Let us work with maleylpyruvate isomerase from Micrococcales, possibly just one domain of it, an enzyme that converts maleylpyruvate to fumarylpyruvate. Our binder is a minibinder of 75 residues. Everything we discuss, structures and outcomes alike, is a structure prediction model's output; no experiment has tested it.

The target's sequence: MPARHDLVTDPVIRADLLLARRGTAFFSRQLGALSAADLLEPSAVPGWSRAHVVAHVGYHARALAQLLEEVRTGRPVAEEEAVAAPAERVAYGATLPPAALRHLHAHAAVHLSVEWRDLPPERWVATGSLDGRDTRVADTPWRRAREVWLGAVDLAAGATVRDVPDAVTRREPVPAR

The starting binder's sequence: MKKEYTEEEKEIAEKFEELIKEVAEEEGDSGLLERLRKIKSLKEAVSYFFTNYADLADDEEFEEFWDIFWEVEDL

The predicted pose of the binder on its target:
Amino acid sequence: MPARHDLVTDPVIRADLLLARRGTAFFSRQLGALSAADLLEPSAVPGWSRAHVVAHVGYHARALAQLLEEVRTGRPVAEEEAVAAPAERVAYGATLPPAALRHLHAHAAVHLSVEWRDLPPERWVATGSLDGRDTRVADTPWRRAREVWLGAVDLAAGATVRDVPDAVTRREPVPAR
Amino acid sequence: MKKEYTEEEKEIAEKFEELIKEVAEEEGDSGLLERLRKIKSLKEAVSYFFTNYADLADDEEFEEFWDIFWEVEDL
């Protein structure tokens, strides 16, 4: 029978999962307010269009899902299945049609959340690799939360840093926007 | 959220509609339930709520919504 709830019981991890999933919903609402043409316009990140932001957030979810899969299986994913390096994937993703970018975000976010849900509690103490850097599994919900909440601000669709929960901003400084 | 639902879908839809009513009252959006009922499938309605309203719910409501989300994903 499939899991109906997160298997992890650690309340700190569960709070970070909630924060990440709420941030995903928030990012999705900001994105949903934008037209296809709006995605070609500049974001709040210098040198990036909104399409770049969507690609960044979408591939971040895929990179985390890859980390979780590798921890779960004990093996690296096949090279042809591996997520590309950050600069490369964002540059590529920004060239995708708007419908493909929206699909990337939606599908990758669900896939990531399933990987977290199904991860046995004892595996959360593991360390995996995110873009070539050692990354604690227990930190992945927090890392995702930061990316989606600040990504929503980066979309320049109306959200500001005032909309970002203190739980996101207290652990690391927020750049001036 | 009606039409040709199975009994399992009907039970999920009832929980979802109670949550929608609560969020609608809190946000002052009396038309929310009717807009969601126009959506043909339960999965589409849940996805629409996630994208457009779920971030407005408080933590307890969001956790309740997420349980509904998982139930629909298992269908």

How does the starting design sit? Its third and fourth helices, with the short loop between them, lie against two helical stretches of the target, one from Leu18 to Arg29 and one from His105 to Arg117, and they also reach the target's N-terminal loop. On the binder's helix 3, Phe50 packs against the target's Thr24 and Ala25, and Asp55 forms a salt bridge with the target's Arg29. On helix 4, the binder's Asp59 pairs with Arg22, Phe62 covers Leu18, Arg21, Arg22 and Ala25, and Trp70 lies against Arg4, Ser113, Val114 and Arg117. Notice the pattern: greasy side chains among small residues, acids facing arginines. In each round we mutate the parent, meaning the best design so far, and ask what follows.

Take Glu71, on helix 4 of the binder, which has no steady contact with the target. Would the E71A variant be a stronger or a weaker candidate for binding the target?

Prediction: Stronger, it seems, so E71A joins the parent. Ala71 only grazes the target's Ala3. Elsewhere Trp66 now packs on Ser113 and the side chain of Asp74 hydrogen-bonds to the backbone of Arg4, while Phe50 lets go of Thr24 and Ala25. Perhaps the smaller side chain eases the fit, but the contacts don't settle it.

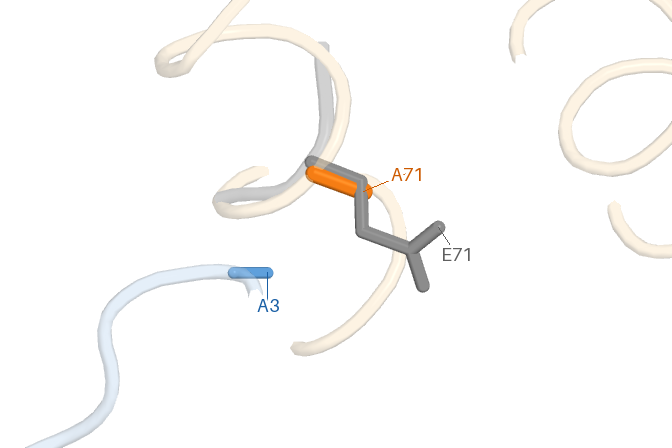
Close-up of E71A, with the old side chain in gray, the new one in orange and the target's Ala3 in blue. Each close-up shows one of several predicted models, with close polar atoms joined by dashes; the text goes by what most predictions agree on, which may be fewer bonds.

Now three mutations together: E8D on helix 1, D55V on helix 3 and F62Y on helix 4. Glu8 hardly meets the target's Met1; Asp55 packs on Ala25, Phe26 and Arg29 and holds a salt bridge with Arg29; Phe62 covers Leu18, Arg21, Arg22 and Ala25. Could this trio cost the binder some of its grip on the target?

Prediction: Yes, the grip loosens, and by a lot; the parent stays. The model no longer places the binder with confidence, so there are no new contacts to read. Valine cannot carry the charge that pairs with Arg29, which may matter, though the three mutations can't be told apart.

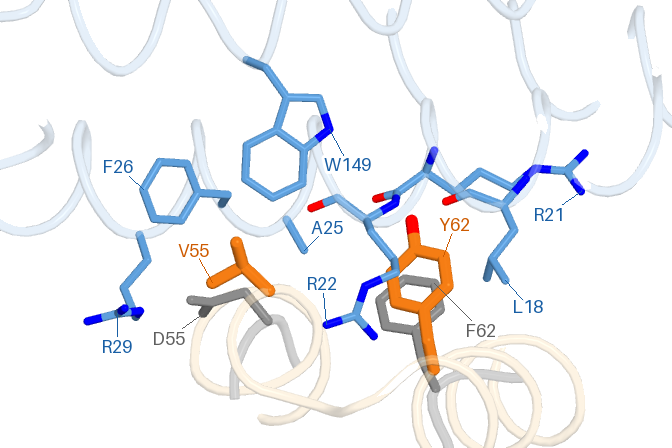
Close-up of D55V and F62Y laid onto the earlier design's pose, with the target's Leu18, Arg21, Arg22, Ala25, Phe26, Arg29 and Trp149.

Next, T51F on helix 3 and D58T in the loop. Thr51 only brushes Ala25, Ser28 and Arg29, while Asp58 gives a backbone hydrogen bond to Arg22. I'd be very thankful if you could tell me whether this variant loses or gains affinity relative to the parent.

Prediction: It gains affinity, and both mutations are carried forward. Phe51 packs on the target's Ser28, Ala106 and Val110, and Thr58 keeps the backbone bond to Arg22. Phe50 regains Thr24 and Ala25, and Leu56 reaches Arg29. A large aromatic ring plausibly offers more nonpolar surface than threonine, but D58T's share stays unknown.

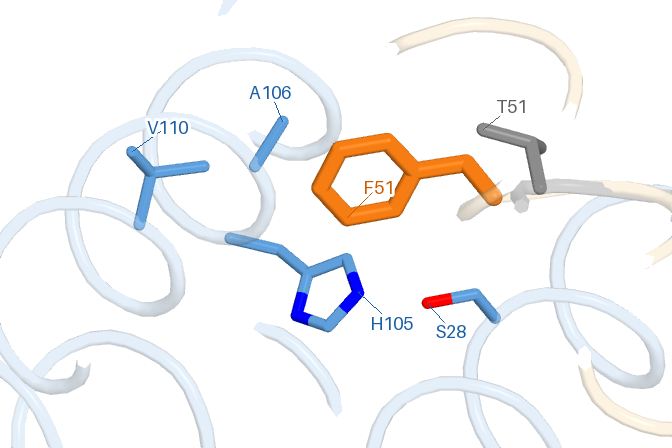
Close-up of T51F with the target's Ser28, His105, Ala106 and Val110.

What about D55E and L56P on helix 3, with F69D on helix 4? Asp55 has its salt bridge with Arg29 and a backbone hydrogen bond to Arg22, Leu56 packs on Arg29, and Phe69 packs on Val110. Would this variant be a stronger or a weaker candidate for binding the target?

Prediction: Weaker, it seems, and far weaker; the parent stands. Again there is no pose to trust. Proline tends to disturb a helix, and a charged aspartate is a poor partner for Val110, so either could contribute. Notice that D55E keeps the charge, yet this company doesn't let us judge it.

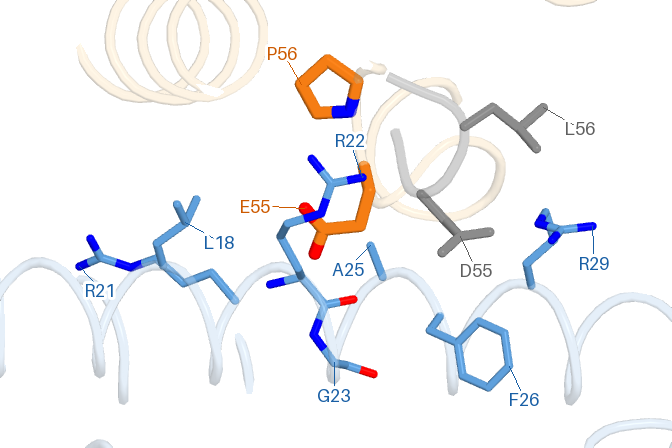
Close-up of D55E and L56P laid onto the earlier design's pose, with the target's Leu18, Arg21, Arg22, Gly23, Ala25, Phe26 and Arg29.

Let us look away from the interface, at Glu25 on helix 1, which touches nothing on the target. Could E25K cost the binder some of its grip on the target?

Prediction: No, the grip stays about as before, and the parent is kept. Lys25 touches nothing either. Asp74 picks up a salt bridge with Arg4 without any visible benefit. A charge swapped this far from the target probably has little to act on.

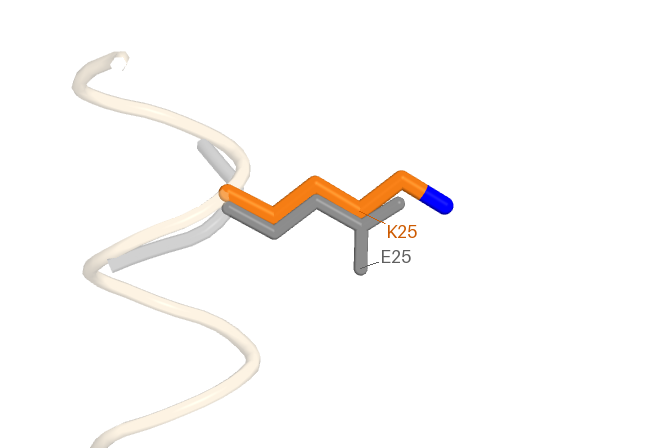
Close-up of E25K, where no target residue is close enough to be drawn.

Consider A57S in the loop, with F62L and F69Y on helix 4. Ala57 makes a backbone hydrogen bond to Arg22, Phe62 covers Leu18, Arg21, Arg22 and Ala25, and Phe69 packs on Val110. I'd be very thankful if you could tell me whether this variant loses or gains affinity relative to the parent.

Prediction: It loses affinity, plainly, so the parent remains. Ser57 keeps its backbone bond and Tyr69 still packs on Val110, but Leu62 keeps only Arg22. Phe50 trades Ala25 for Ser28 and Ala106, Trp66 gains Thr24, and Asp74 drops its salt bridge with Arg117. Leucine has less surface than phenylalanine, a likely part of the loss.

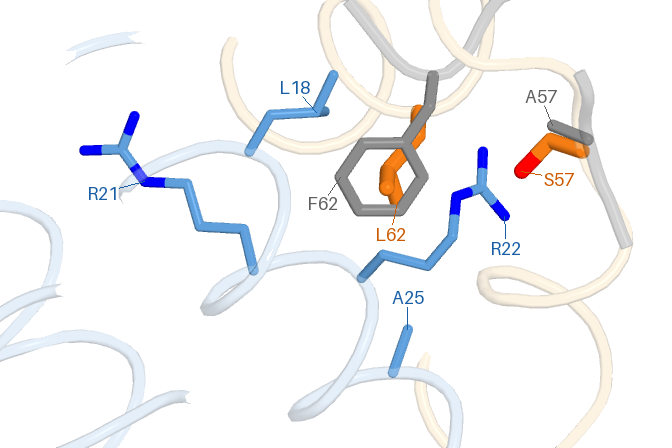
Close-up of F62L and A57S with the target's Leu18, Arg21, Arg22 and Ala25.

Here come F50P and L56F on helix 3 and D59L on helix 4. Phe50 packs on Thr24 and Ala25, Leu56 on Arg29, and Asp59 touches Leu18 while pairing with Arg22. Would this variant be a stronger or a weaker candidate for binding the target?

Prediction: Weaker, it seems, by a wide margin, and the parent holds. No reliable placement survives. D59L removes a negative charge that faces an arginine, and F50P removes an aromatic ring; both may hurt, and nothing here separates them from L56F.

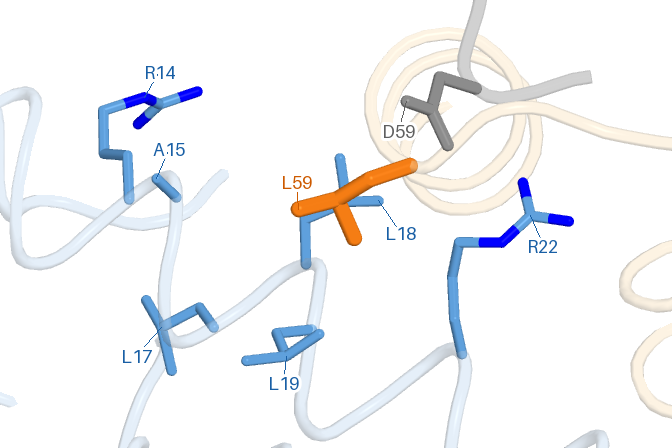
Close-up of D59L laid onto the earlier design's pose, with the target's Arg14, Ala15, Leu17, Leu18, Leu19 and Arg22.

Try L56V on helix 3, with F62S and D74M on helix 4. Leu56 packs on Arg29, Phe62 covers Leu18, Arg21, Arg22 and Ala25, and Asp74 forms a salt bridge with Arg117. Could these mutations cost the binder some of its grip on the target?

Prediction: Yes, the grip loosens badly, and the parent is unchanged. The model finds no dependable pose. Serine is small and polar where a broad ring was, and methionine cannot pair with Arg117; I'd suspect both, without being able to divide the blame.

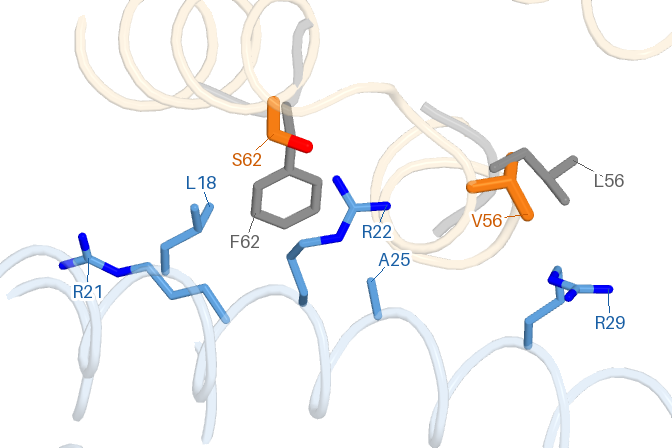
Close-up of F62S and L56V laid onto the earlier design's pose, with the target's Leu18, Arg21, Arg22, Ala25 and Arg29.

Now A57W and T58F in the loop, and F62D on helix 4. Ala57 and Thr58 each give a backbone hydrogen bond to Arg22, and Phe62 has its usual four neighbors. I'd be very thankful if you could tell me whether this variant loses or gains affinity relative to the parent.

Prediction: It loses affinity, heavily, and the parent stays put. Once more the placement is too uncertain to read. Aspartate cannot replace the ring's nonpolar surface beside Leu18 and Ala25, while two bulky rings crowd into the loop; any of these may be at fault.

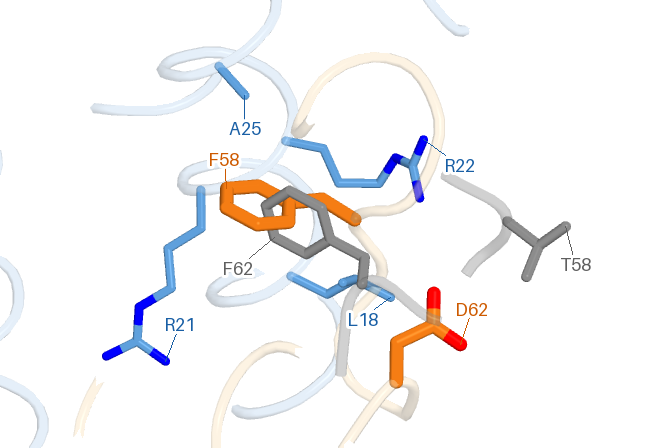
Close-up of F62D and T58F laid onto the earlier design's pose, with the target's Leu18, Arg21, Arg22 and Ala25.

A gentler pair: N52D on helix 3 and E73D on helix 4. Asn52 only skims Arg29, and Glu73 has no steady contact. Would this variant be a stronger or a weaker candidate for binding the target?

Prediction: Weaker, it seems, and again by a wide margin; the parent stays. Asp52 still just skims Arg29, Asp73 touches nothing, and Trp70 loses Val114. That one lost contact looks too small for so large a drop, so the contacts don't explain it.

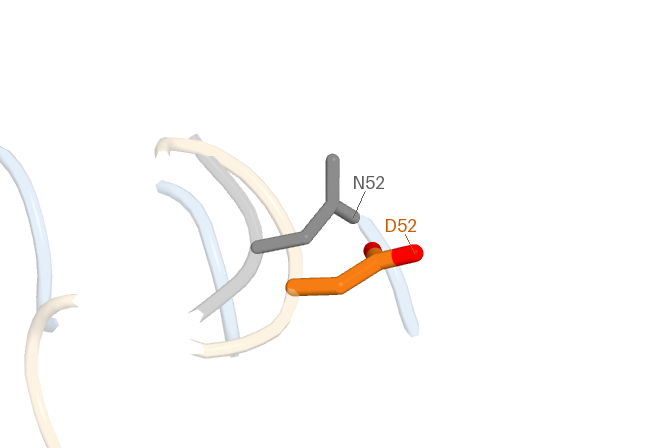
Close-up of N52D, where no target residue is close enough to be drawn.

Return to Glu8 on helix 1, without a steady contact in the present parent. Could E8R cost the binder some of its grip on the target?

Prediction: No, the grip stays about as before, and E8R is not kept. The side chain of Arg8 hydrogen-bonds to the backbone of Met1, but Asp67 loses its hydrogen bond to His5. One polar contact gained and one lost may roughly cancel.

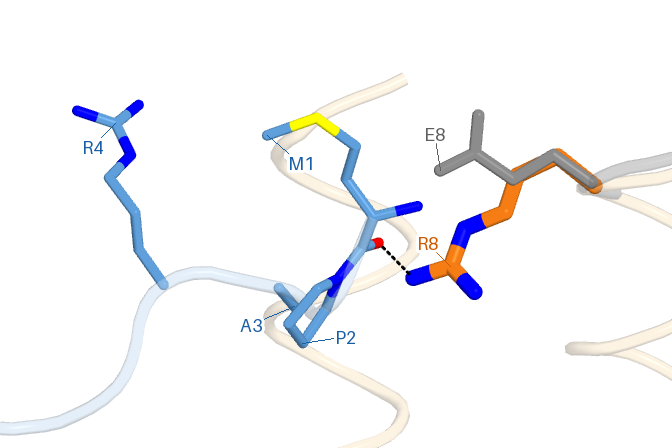
Close-up of E8R with the target's Met1, Pro2, Ala3 and Arg4.

Three on helix 4: E63Y, E73Q and D74A. Glu63 packs on Leu18, Glu73 touches nothing steadily, and Asp74 pairs with Arg117. I'd be very thankful if you could tell me whether this variant loses or gains affinity relative to the parent.

Prediction: It loses affinity, and a great deal of it; the parent stays. Tyr63 still packs on Leu18 and Gln73 finds Val110, but Ala74 has no steady contact. The missing charge opposite Arg117 is a reasonable suspect, not a proven one.

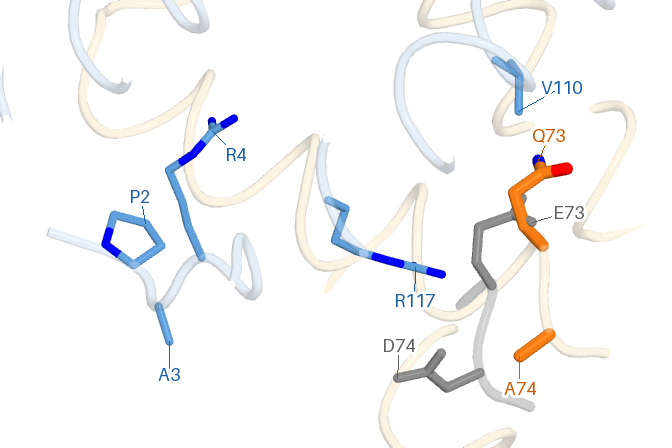
Close-up of D74A and E73Q with the target's Pro2, Ala3, Arg4, Val110 and Arg117.

Next, F50Y on helix 3 with W66M and E73H on helix 4. Phe50 packs on Thr24 and Ala25, Trp66 on Arg21 and Ser113, and Glu73 on nothing. Would this variant be a stronger or a weaker candidate for binding the target?

Prediction: Stronger, it seems, and all three mutations enter the parent. Tyr50 keeps Thr24 and Ala25, and its side chain adds a hydrogen bond to the backbone of Arg21. His73 packs on Val114, Phe51 gains a backbone hydrogen bond to Ser28, and Met66 merely grazes Arg21. Tyrosine's hydroxyl, which phenylalanine lacks, may help, but the credit is shared.

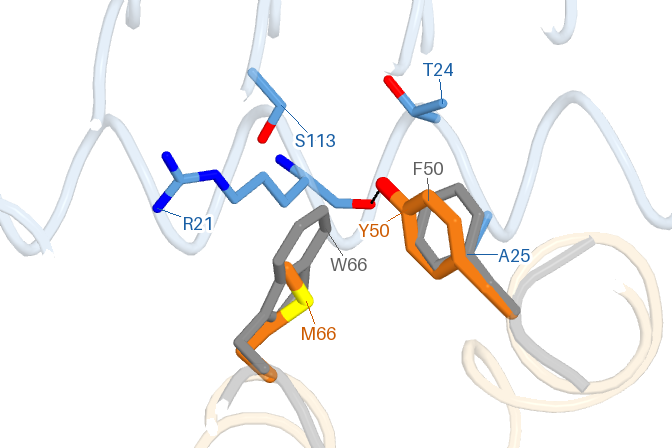
Close-up of F50Y and W66M with the target's Arg21, Thr24, Ala25 and Ser113.

Glu27, at the far end of helix 1, has no steady contact with the target. Could E27R cost the binder some of its grip?

Prediction: No, the grip stays about as before, and the parent is retained. Arg27 finds no partner on the target, so its new charge probably matters little there.

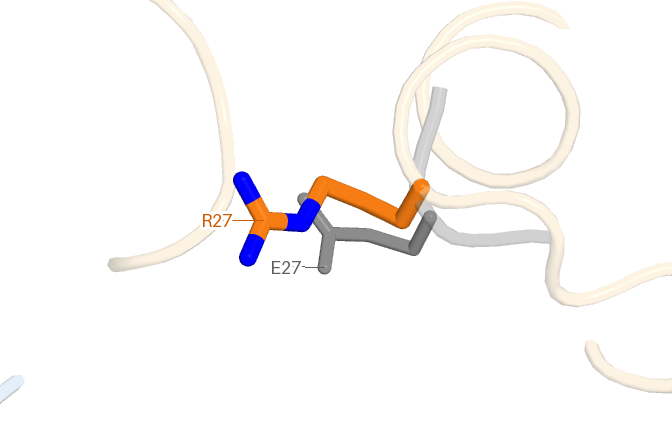
Close-up of E27R, where no target residue is close enough to be drawn.

Does a new parent change the answer at position 8, where Glu8 now skims Met1? I'd be very thankful if you could tell me whether the E8R variant loses or gains affinity here.

Prediction: Neither gain nor loss to speak of, and the parent stays. Arg8 again hydrogen-bonds to the backbone of Met1, and Asp67 again gives up His5. The same exchange plausibly gives the same balance.

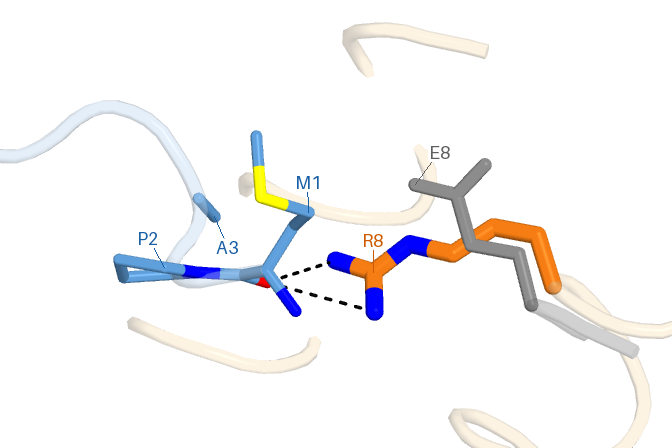
Close-up of E8R in the newer parent, with the target's Met1, Pro2 and Ala3.

Now F51Y and D55G on helix 3, with A57Q in the loop. Phe51 packs on Ser28, Ala106 and Val110 and has a backbone bond to Ser28; Asp55 pairs with Arg29; Ala57 and Asp55 both give backbone bonds to Arg22. Would this variant be a stronger or a weaker candidate for binding the target?

Prediction: Weaker, it seems, by a large step, so the parent stays. No confident placement remains. Glycine has no side chain to pair with Arg29, and it also loosens helices, which makes D55G a fair suspect among three.

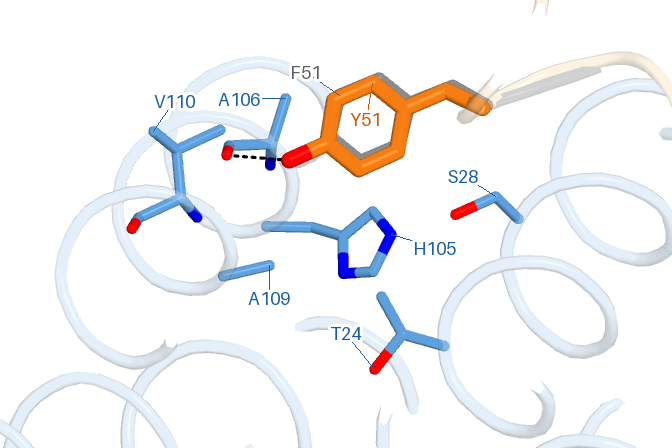
Close-up of F51Y with the target's Thr24, Ser28, His105, Ala106, Ala109 and Val110.

Finally for position 8, combine E8R with E4N, near the binder's start. Glu4 touches nothing steadily, and Glu8 skims Met1. Could the pair cost the binder some of its grip on the target?

Prediction: No, the grip stays about as before, and neither mutation is kept. Asn4 is still without a contact, and Arg8 makes its familiar bond to the backbone of Met1. One polar contact at this edge seems to add little.

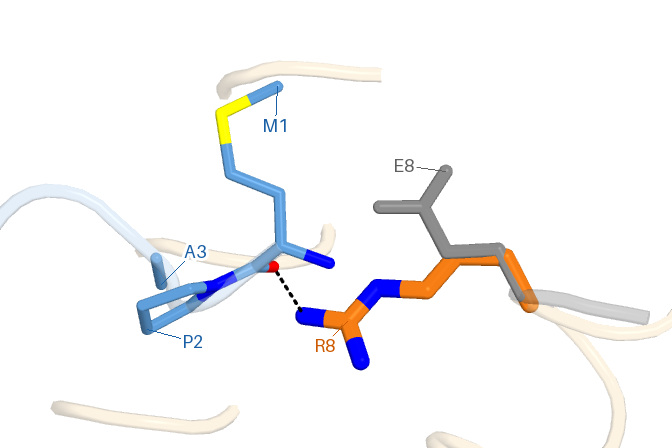
Close-up of E8R, from the variant that also carries E4N, with the target's Met1, Pro2 and Ala3.

So the best design overall is the parent carrying E71A, T51F, D58T, F50Y, W66M and E73H. It is predicted to be a far stronger candidate than the start, and the model places it with confidence.

The final binder's sequence: MKKEYTEEEKEIAEKFEELIKEVAEEEGDSGLLERLRKIKSLKEAVSYFYFNYADLATDEEFEEFMDIFWAVHDL

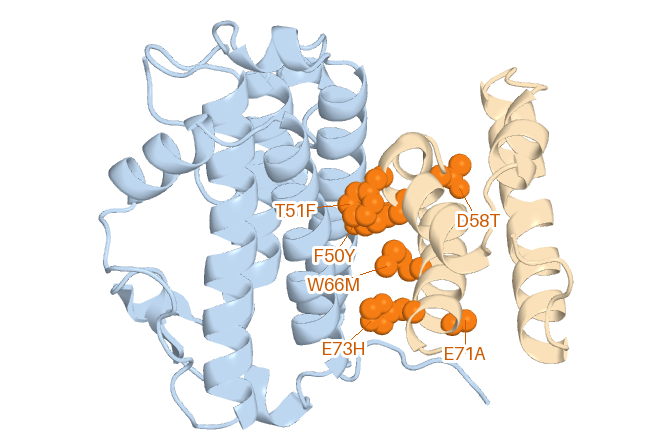
The whole final complex, target in pale blue and binder in pale orange, with the side chains that differ from the start as orange spheres.

What, then, does this target want from a binder? The predictions favor aromatic rings at positions 50 and 51, over Thr24 and Ala25 and over Ser28, Ala106 and Val110. They favor phenylalanine at 62: tyrosine, leucine, serine and aspartate all appear in weaker variants, though never alone. They favor aspartates at 55, 59 and 74, opposite Arg29, Arg22 and Arg117; every replacement tried there comes with a predicted loss, always in company. Leu56 and the loop at 57 and 58 are best treated with care, since the loop's backbone bonds reach Arg22, and 58 does accept threonine. Near the end of helix 4, alanine at 71 is the one gain a single mutation isolates, while histidine at 73 arrives with others.

What should we avoid? Proline in helix 3, lost acids opposite the arginines, and small or charged side chains in place of Phe62 are the likeliest hazards. Even N52D with E73D, mild on paper, is predicted to cost much. And new charges at 8, 25 or 27 are expected to change little, so the effort belongs on helices 3 and 4.